Researcher: The target is dUTP diphosphatase, with this sequence: MLSKLHEAIETTSESGYRLGTYFSQVDTKPNPLQIKVKYFADIEPIQKISKGDWIDLRSATDIELKQGEYALIPLGVGMKLPEGYEANPVPRSSTYKNFGIIQTNHFGVIDNSYSGNEDQWHFPALAMRDTVIKKNDRICQFRIQEVMPEVEIVTVENLDAVSRGGIGSTGKA

The starting binder is: VSNLTIEEADEALALLRRYIDNDDLDDDTDWNAFKAVMARAGITREFETAGEASAEVERLRREREAQ

Predicted complex (target, then binder):
């Protein structure tokens, strides 16, 4: 039984902040996408705490690393992402400043299938300094994005020598 | 036992939390304030990371509480 009379046709944009109508599929403001989160540790719940596309993730444990040590730091979360999306964990801009660690895989990829009940996220860290990380410290961040569209890769002998804008061998501005 | 009071330790930890939460790499305001609090307590140790600094202030706070 539908809980709303005009889900596809009318929206709150008629009152000044929602677009479309319940009868128009192109006019309906969709509900926000849901990320389902399981917590593997007693950490503070994740949330968007700043404007932008990225959500901070926390260490699930206290850990001390010596310079040169590698660790898979548990993040205390596992997720079911919306269909057609993946997640990309990366360092915060401040991760090195705060903790002296680098992410060894450079750019995290959590595909949609990594969503089982035991699929905890980890941060693969190399310590460049002796450091201490405490449970709940925000050591990385993620966003979700749509997976790559279907593409065909076509081998060619030549590309165009000049793009629009006249950039050739002389490089004129 | 350090001269760092419980109140100074709590102030230092709050400044370190603000510094850790700040992604602006050009903004050392909270780091410098943290160092000033520690210096007033006679602690001029250089820290390699904010995480290390937090752990040491927590250790000093526990020592003070035990007195």
């Amino acid at each position: 039984m539908l809980s709303k009379l005009h889900e596809a046709i009318e929206t709150t944009s008629e009152s000044g902040y929602r677009l479309g109508t319940y009868f128009s599929q192109v006019d309906t403001k969709p509900n926000p996408l849901q990320i389902k989160v399981k917590y593997f540790a007693d950490i503070e719940p994740i949330q968007k705490i700043s404007k932008g596309d990225w959500i901070d993730l926390r260490s699930a444990t206290d850990i001390e690393l010596k310079q040169g040590e590698y660790a898979l730091i548990p993040l205390g979360v596992g997720m079911k992402l919306p269909e057609g999306y993946e997640a990309n964990p990366v360092p915060r801009s401040s991760t090195y400043k705060n903790f002296g660690i680098i992410q060894t895989n450079h750019f995290g990829v959590i595909d949609n299938s990594y969503s089982g009940n035991e699929d905890q996220w980890h941060f693969p860290a190399l310590a460049m300094r002796d450091t201490v990380i405490k449970k709940n410290d925000r050591i990385c961040q993620f966003r979700i994005q749509e997976v790559m569209p279907e593409v065909e890769i076509v081998t060619v002998e030549n590309l165009d020598a000049v793009s629009r804008g006249g950039i050739g061998s002389t490089g004129k501005a | 036992v350090s001269n760092l009071t419980i109140e100074e330790a709590d102030e230092a930890l709050a400044l370190l939390r603000r510094y850790i939460d700040n992604d602006d790499l050009d903004d050392d305001t909270d780091w410098n304030a943290f160092k000033a609090v520690m210096a007033r307590a006679g602690i001029t140790r250089e820290f390699e990371t904010a995480g290390e600094a937090s752990a040491e202030v927590e250790r000093l706070r526990r020592e003070r509480e035990a007195q």

Modeller: All structures and binding changes here are computed predictions, unconfirmed by measurement.

Researcher: Is the binder predicted to bind the target better with Tyr19→Ile?

Modeller: No, worse. In the binder's first helix, Tyr19 rests against target Lys97 and hydrogen-bonds to it through the backbone. The variant cannot be placed reliably, but a shorter, branched side chain may cover that lysine poorly. The starting design remains the baseline.

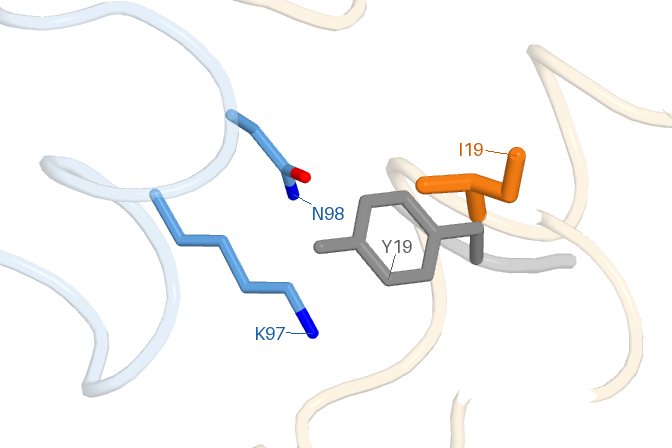
Tyr19→Ile is shown with the old side chain in gray, the new one in orange, and target Lys97 and Asn98 in blue. Dashes in these pictures mark polar contacts in a single prediction; the description keeps to bonds found in a majority of the models.

Researcher: Which direction does the predicted affinity move with Asp23→Asn + Glu48→Arg + Ala55→Met?

Modeller: Sharply upward, and the binder shifts position. Its loop residue 23 trades contacts with target Arg92, Ser93 and Ser94 for a hydrogen bond to Arg138. At loop position 48, arginine replaces a salt bridge to target Arg129 with a close approach of like charges. In the third helix, Met55 keeps alanine's contact with target Val132 and also reaches Glu64 and Asp130. That wider coverage may outweigh the repulsion, though no edit can be credited separately. All three enter the baseline.

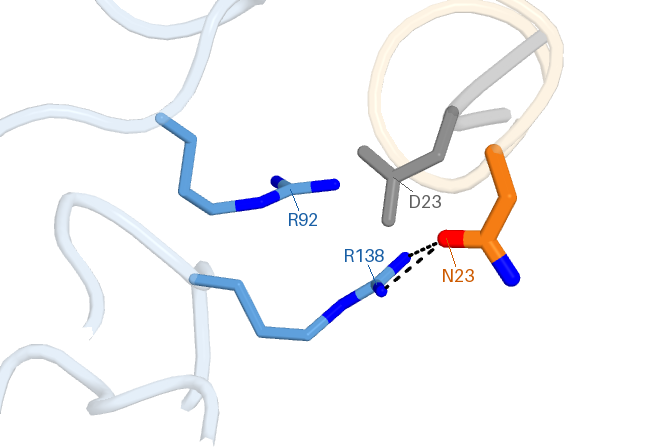
Asp23→Asn is shown with target Arg92 and Arg138, the old binder superimposed on the new pose.

Researcher: Quick question: does Ile20→Met + Asn23→Asp + Thr49→Ser improve predicted binding?

Modeller: No, it gets far worse. In the baseline, first-helix Ile20 lies against target Asn98 and Phe99, Asn23 hydrogen-bonds to target Arg138, and loop residue Thr49 touches target Lys97. The variant has no dependable placement, and the loss cannot be pinned on one edit. None is kept.

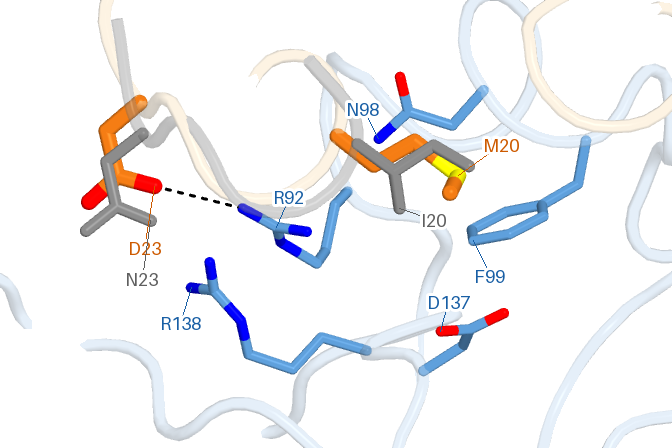
Ile20→Met + Asn23→Asp is shown with target Arg92, Asn98, Phe99, Asp137 and Arg138.

Researcher: Is binding expected to be better with Asn23→Gln + Glu58→Ala?

Modeller: No, much worse. Glutamine lengthens the side chain that bonds to target Arg138. Alanine removes the third helix's salt bridge to target Lys134, along with a like-charge pairing with Glu64. Either edit could hurt, and the new contacts are too uncertain to say which. The baseline stands.

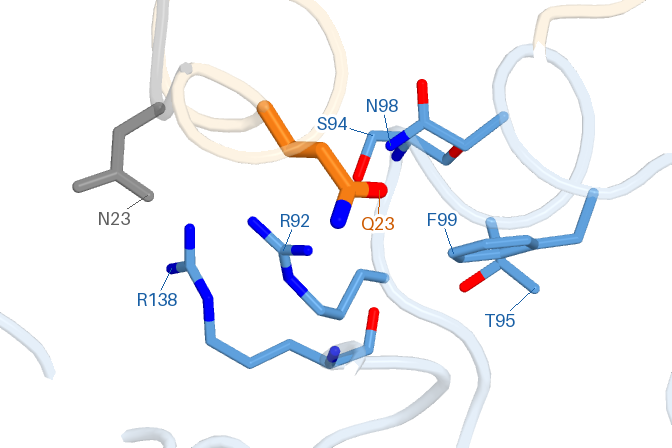
Asn23→Gln is overlaid on the earlier pose, with target residues including Arg92, Ser94, Asn98 and Arg138.

Researcher: Which way does the computed affinity go with Thr49→Ile + Met55→Ala?

Modeller: Steeply downward, with no convincing bound arrangement. Binder residue 49, beside target Lys97, loses its hydroxyl and gains bulk. Alanine is probably too short to span target Glu64, Asp130 and Val132 as methionine does, but the two effects cannot be separated. Both edits are dropped.

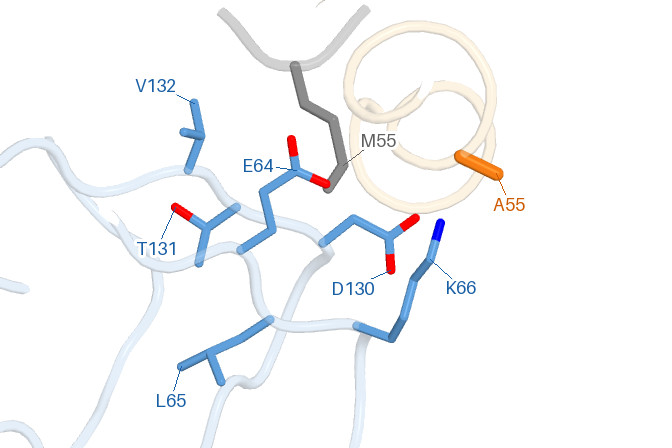
Met55→Ala is overlaid on the earlier pose, with target residues including Glu64, Asp130 and Val132.

Researcher: Does Arg48→Glu make the binder bind better in the predictions?

Modeller: Yes, far better. Arginine puts a positive charge beside target Arg129, whereas the restored glutamate forms a salt bridge with it, and also touches and hydrogen-bonds to target Tyr96. Nearby, binder Thr49 gains contact with Tyr96, binder Glu52 pairs with Arg129, and Met55 reaches target Thr131. Relief of charge repulsion is a likely contributor. Glu48 joins Asn23 and Met55 in the baseline.

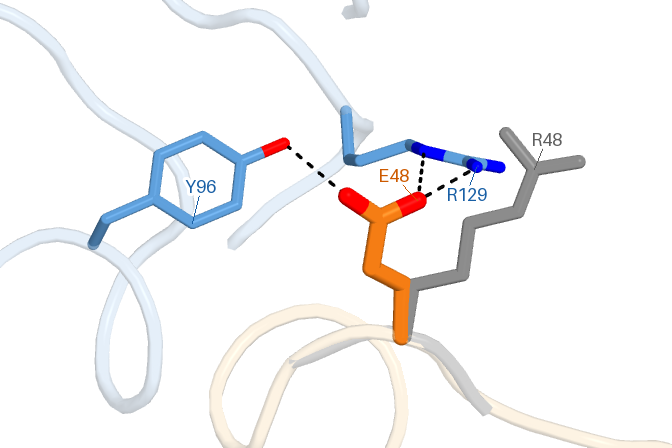
Arg48→Glu is shown with target Tyr96 and Arg129.

Researcher: Is modelled binding better with Thr49→Val + Ala50→Pro?

Modeller: No, far worse. Ala50, at the start of the binder's third helix, makes a backbone-to-backbone hydrogen bond with target Lys97. Proline still touches target Asn98 but loses that bond, plausibly because it has no amide hydrogen to donate. Val49 gains target Asn98 and Phe99, while both it and binder Glu48 lose target Tyr96. Either edit may contribute, and neither is kept.

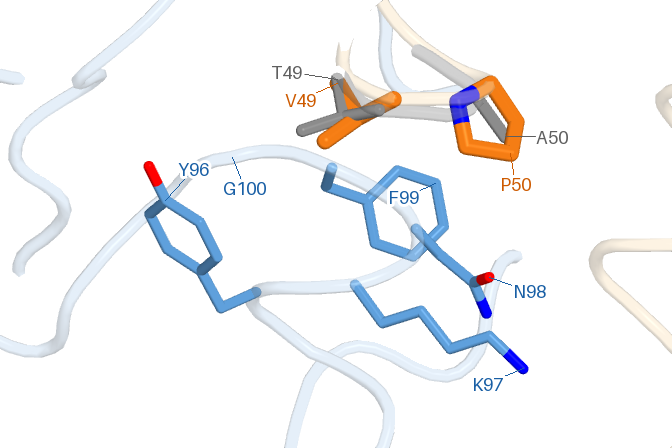
Thr49→Val + Ala50→Pro is shown with the target stretch from Tyr96 to Gly100.

Researcher: Where does the predicted affinity move with Asn23→Ser?

Modeller: Nowhere much; it stays about level. Asparagine hydrogen-bonds to target Arg92 and Arg138, and serine to Arg92, Ser94 and Asn98. Binder Asp24 picks up salt bridges to both arginines, though it nears the like-charged target Asp56. Meanwhile binder Ile20 loses its backbone bond to Asn98, and binder Leu25 leaves target Ser94 and Lys97. Gains and losses appear to cancel, and the baseline keeps Asn23.

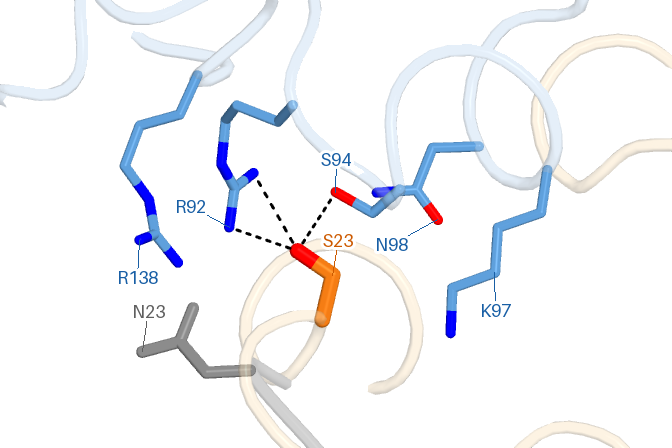
Asn23→Ser is shown with target Arg92, Ser94, Lys97, Asn98 and Arg138.

Researcher: Does Tyr19→Trp strengthen the computed binding?

Modeller: No, it weakens it greatly. Tyrosine lies against target Lys97, and the larger tryptophan ring may not fit the same space, although there is no trustworthy complex to show this. Since isoleucine also loses, the position seems to favor tyrosine's particular shape or chemistry. Tyr19 stays.

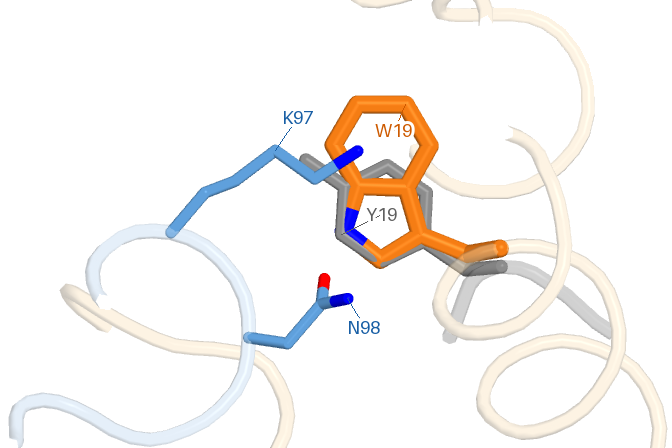
Tyr19→Trp is shown with target Lys97 and Asn98.

Researcher: Is the binder expected to bind better with Asn23→Asp + Glu58→Leu?

Modeller: Yes, better. Aspartate turns the hydrogen bonds with target Arg92 and Arg138 into salt bridges. Leucine gives up the salt bridge to target Lys134, but removes a negative charge near Glu64 and settles against the hydrophobic Val132. Binder Glu52 exchanges its salt bridge to target Arg129 for a backbone bond with Asp130, and binder Glu48 sits less snugly on Arg129. Both edits make chemical sense, though their shares are unknown, and both enter the baseline.

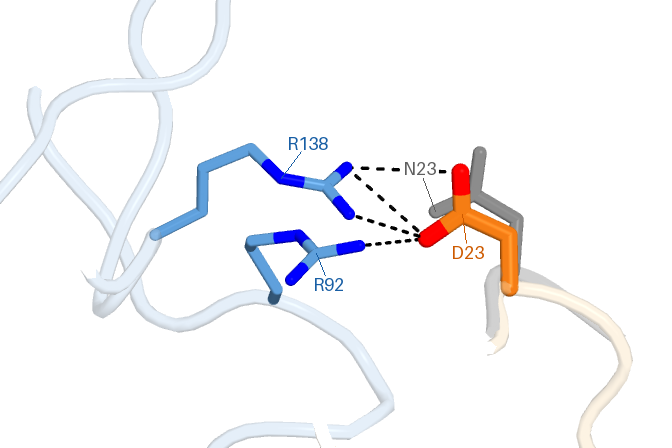
Asn23→Asp is shown with target Arg92 and Arg138.

Researcher: Which direction does the modelled affinity take with Glu48→Asp?

Modeller: It stays roughly put. The shorter acid loses its hydrogen bond and contact with target Tyr96, but keeps the salt bridge to Arg129 and now rests against that residue. This suggests that position 48 can do without reaching the tyrosine. The baseline retains Glu48.

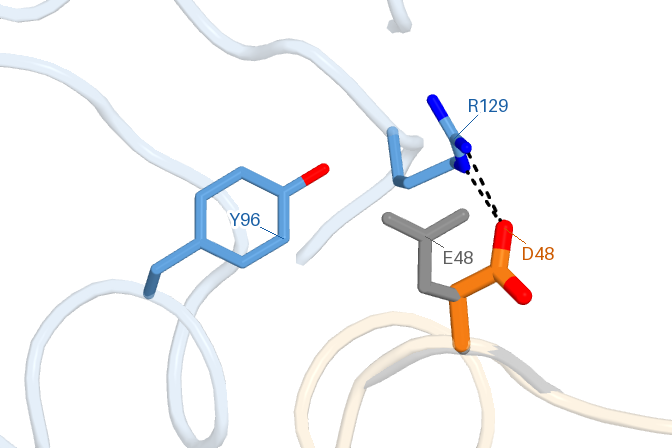
Glu48→Asp is shown with target Tyr96 and Arg129.

Researcher: Quick question: does Ala50→Leu improve predicted binding?

Modeller: No, it becomes much worse. Binder Ala50 sits against target Asn98, with its backbone bonded to that of Lys97. Where the leucine variant would sit is unclear, but such a close approach probably leaves little room for a larger side chain. Ala50 stays.

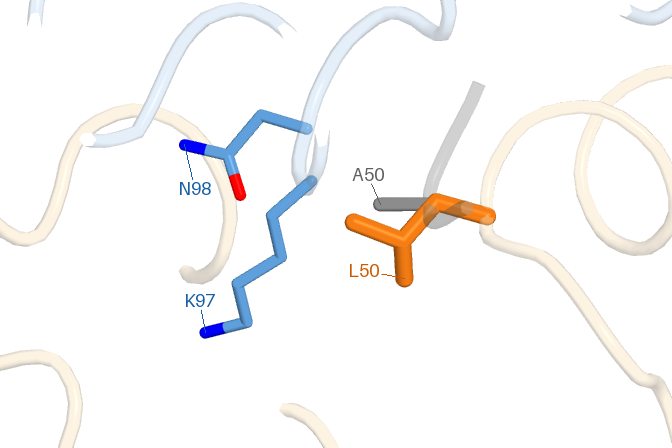
Ala50→Leu is shown with target Lys97 and Asn98.

Researcher: Is computed binding better with Ile20→Asn + Leu25→Gln + Arg62→Tyr?

Modeller: No, far worse. Asn20 preserves isoleucine's contacts with target Asn98 and Phe99, while loop residue 25 keeps target Ser94 but loses Lys97. Position 62, in the third helix, has no consistent target contact either way. Binder Arg17 also leaves target Lys134, and binder Asp23 nears the like-charged target Asp56. These modest changes do not fully explain so large a drop, though putting polar amides in place of hydrophobic side chains may be costly. The baseline is unchanged.

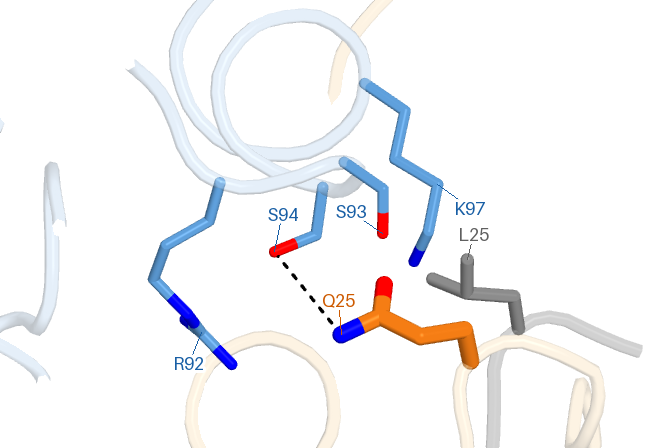
Leu25→Gln is shown with target Arg92, Ser93, Ser94 and Lys97.

Researcher: Which way does the expected affinity move with Arg17→Ala + Glu48→Gln?

Modeller: Far downward, and the binder changes position. Its first-helix Arg17 lies along target Lys134 and forms a salt bridge with Asp137, whereas alanine meets target Tyr70 instead. Gln48 leaves target Tyr96 and Arg129 and only grazes Glu118. Binder Tyr19 loses target Lys97, and binder Glu52 loses its backbone bond to target Asp130. An anchor seems to be gone, but this variant alone cannot say which. Neither edit is kept.

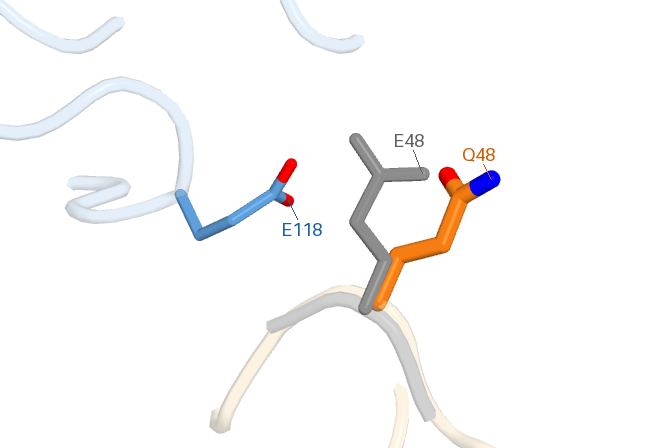
Glu48→Gln is shown with target Glu118, the old binder superimposed on the new pose.

Researcher: Does Glu48→Gln alone make predicted binding better?

Modeller: No, it stays about the same. Glutamine keeps the hydrogen bond to target Tyr96 and touches both it and Arg129. It cannot form the salt bridge, but binder Glu52 takes that over. This points to Arg17→Ala as the damaging edit in the previous variant, at least alongside Gln48. The baseline keeps Glu48.

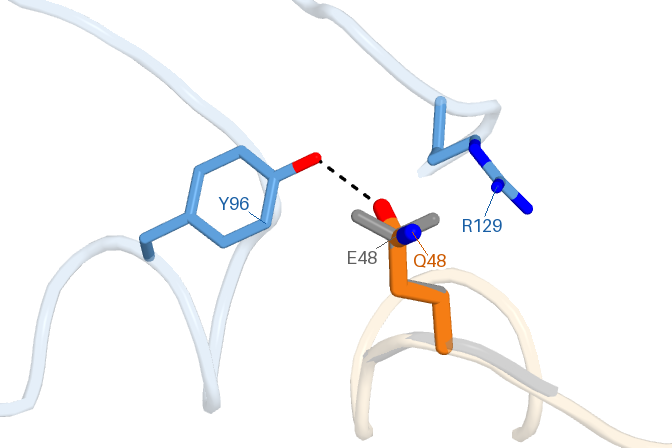
Glu48→Gln is shown with target Tyr96 and Arg129.

Researcher: Is the binder predicted to bind better with Gly51→Leu?

Modeller: No, much worse. Gly51, in the binder's third helix, hydrogen-bonds backbone to backbone with target Asn98. The variant has no reliable bound structure, but adding a bulky side chain plausibly holds the two chains apart. Gly51 stays.

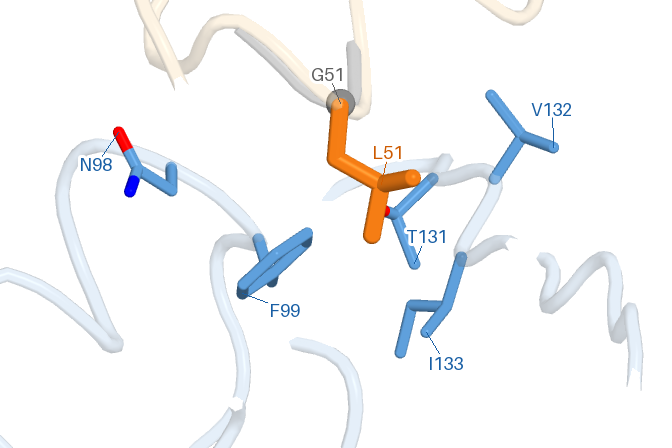
Gly51→Leu is overlaid on the earlier pose, with target Asn98, Phe99, Thr131, Val132 and Ile133.

Researcher: Which design is best overall?

Modeller: The current baseline, which is predicted to bind far better than the start and has a confidently modelled interface. Positions 23 and 48 are back to their original residues, so the net change is Ala55→Met + Glu58→Leu.

Its sequence is: VSNLTIEEADEALALLRRYIDNDDLDDDTDWNAFKAVMARAGITREFETAGEASMEVLRLRREREAQ

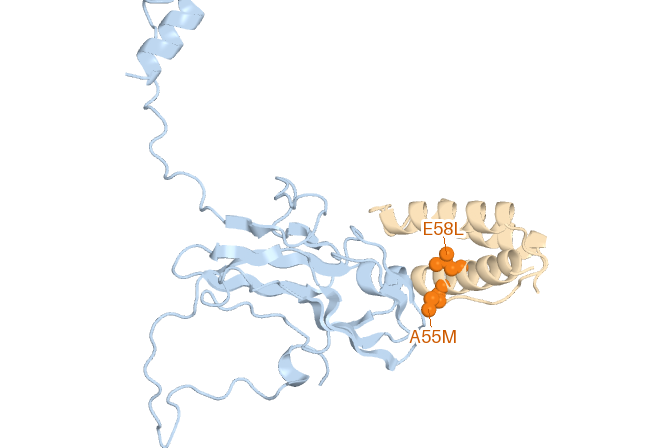
The final complex is shown with the target in pale blue, the binder in pale orange, and the Ala55→Met + Glu58→Leu side chains as orange spheres.

Researcher: What does this target want from a binder?

Modeller: The predictions favor a close fit around target Lys97, Asn98 and Phe99. On the binder, that means small Ala50 and Gly51 for backbone hydrogen bonds, Tyr19 against the lysine, and probably hydrophobic Ile20 and Leu25, with Thr49 retained. They also favor nonpolar reach from the third helix, with Met55 across target Glu64, Lys66, Asp130 and Thr131, and Leu58 on target Val132. The evidence for binder positions 20, 25, 49, 55 and 58 comes only from combined edits.

Around that core, the predictions favor compatible charges: binder Arg17 by target Asp137, an acid at binder position 23 by target Arg92 and Arg138, and glutamate, aspartate or glutamine at binder position 48 by target Arg129. Small polar residues also seem tolerated at 23. On the binder, the predictions argue against arginine at 48, bulk at 50 or 51, isoleucine or tryptophan at 19, and probably proline at 50 or alanine at 17.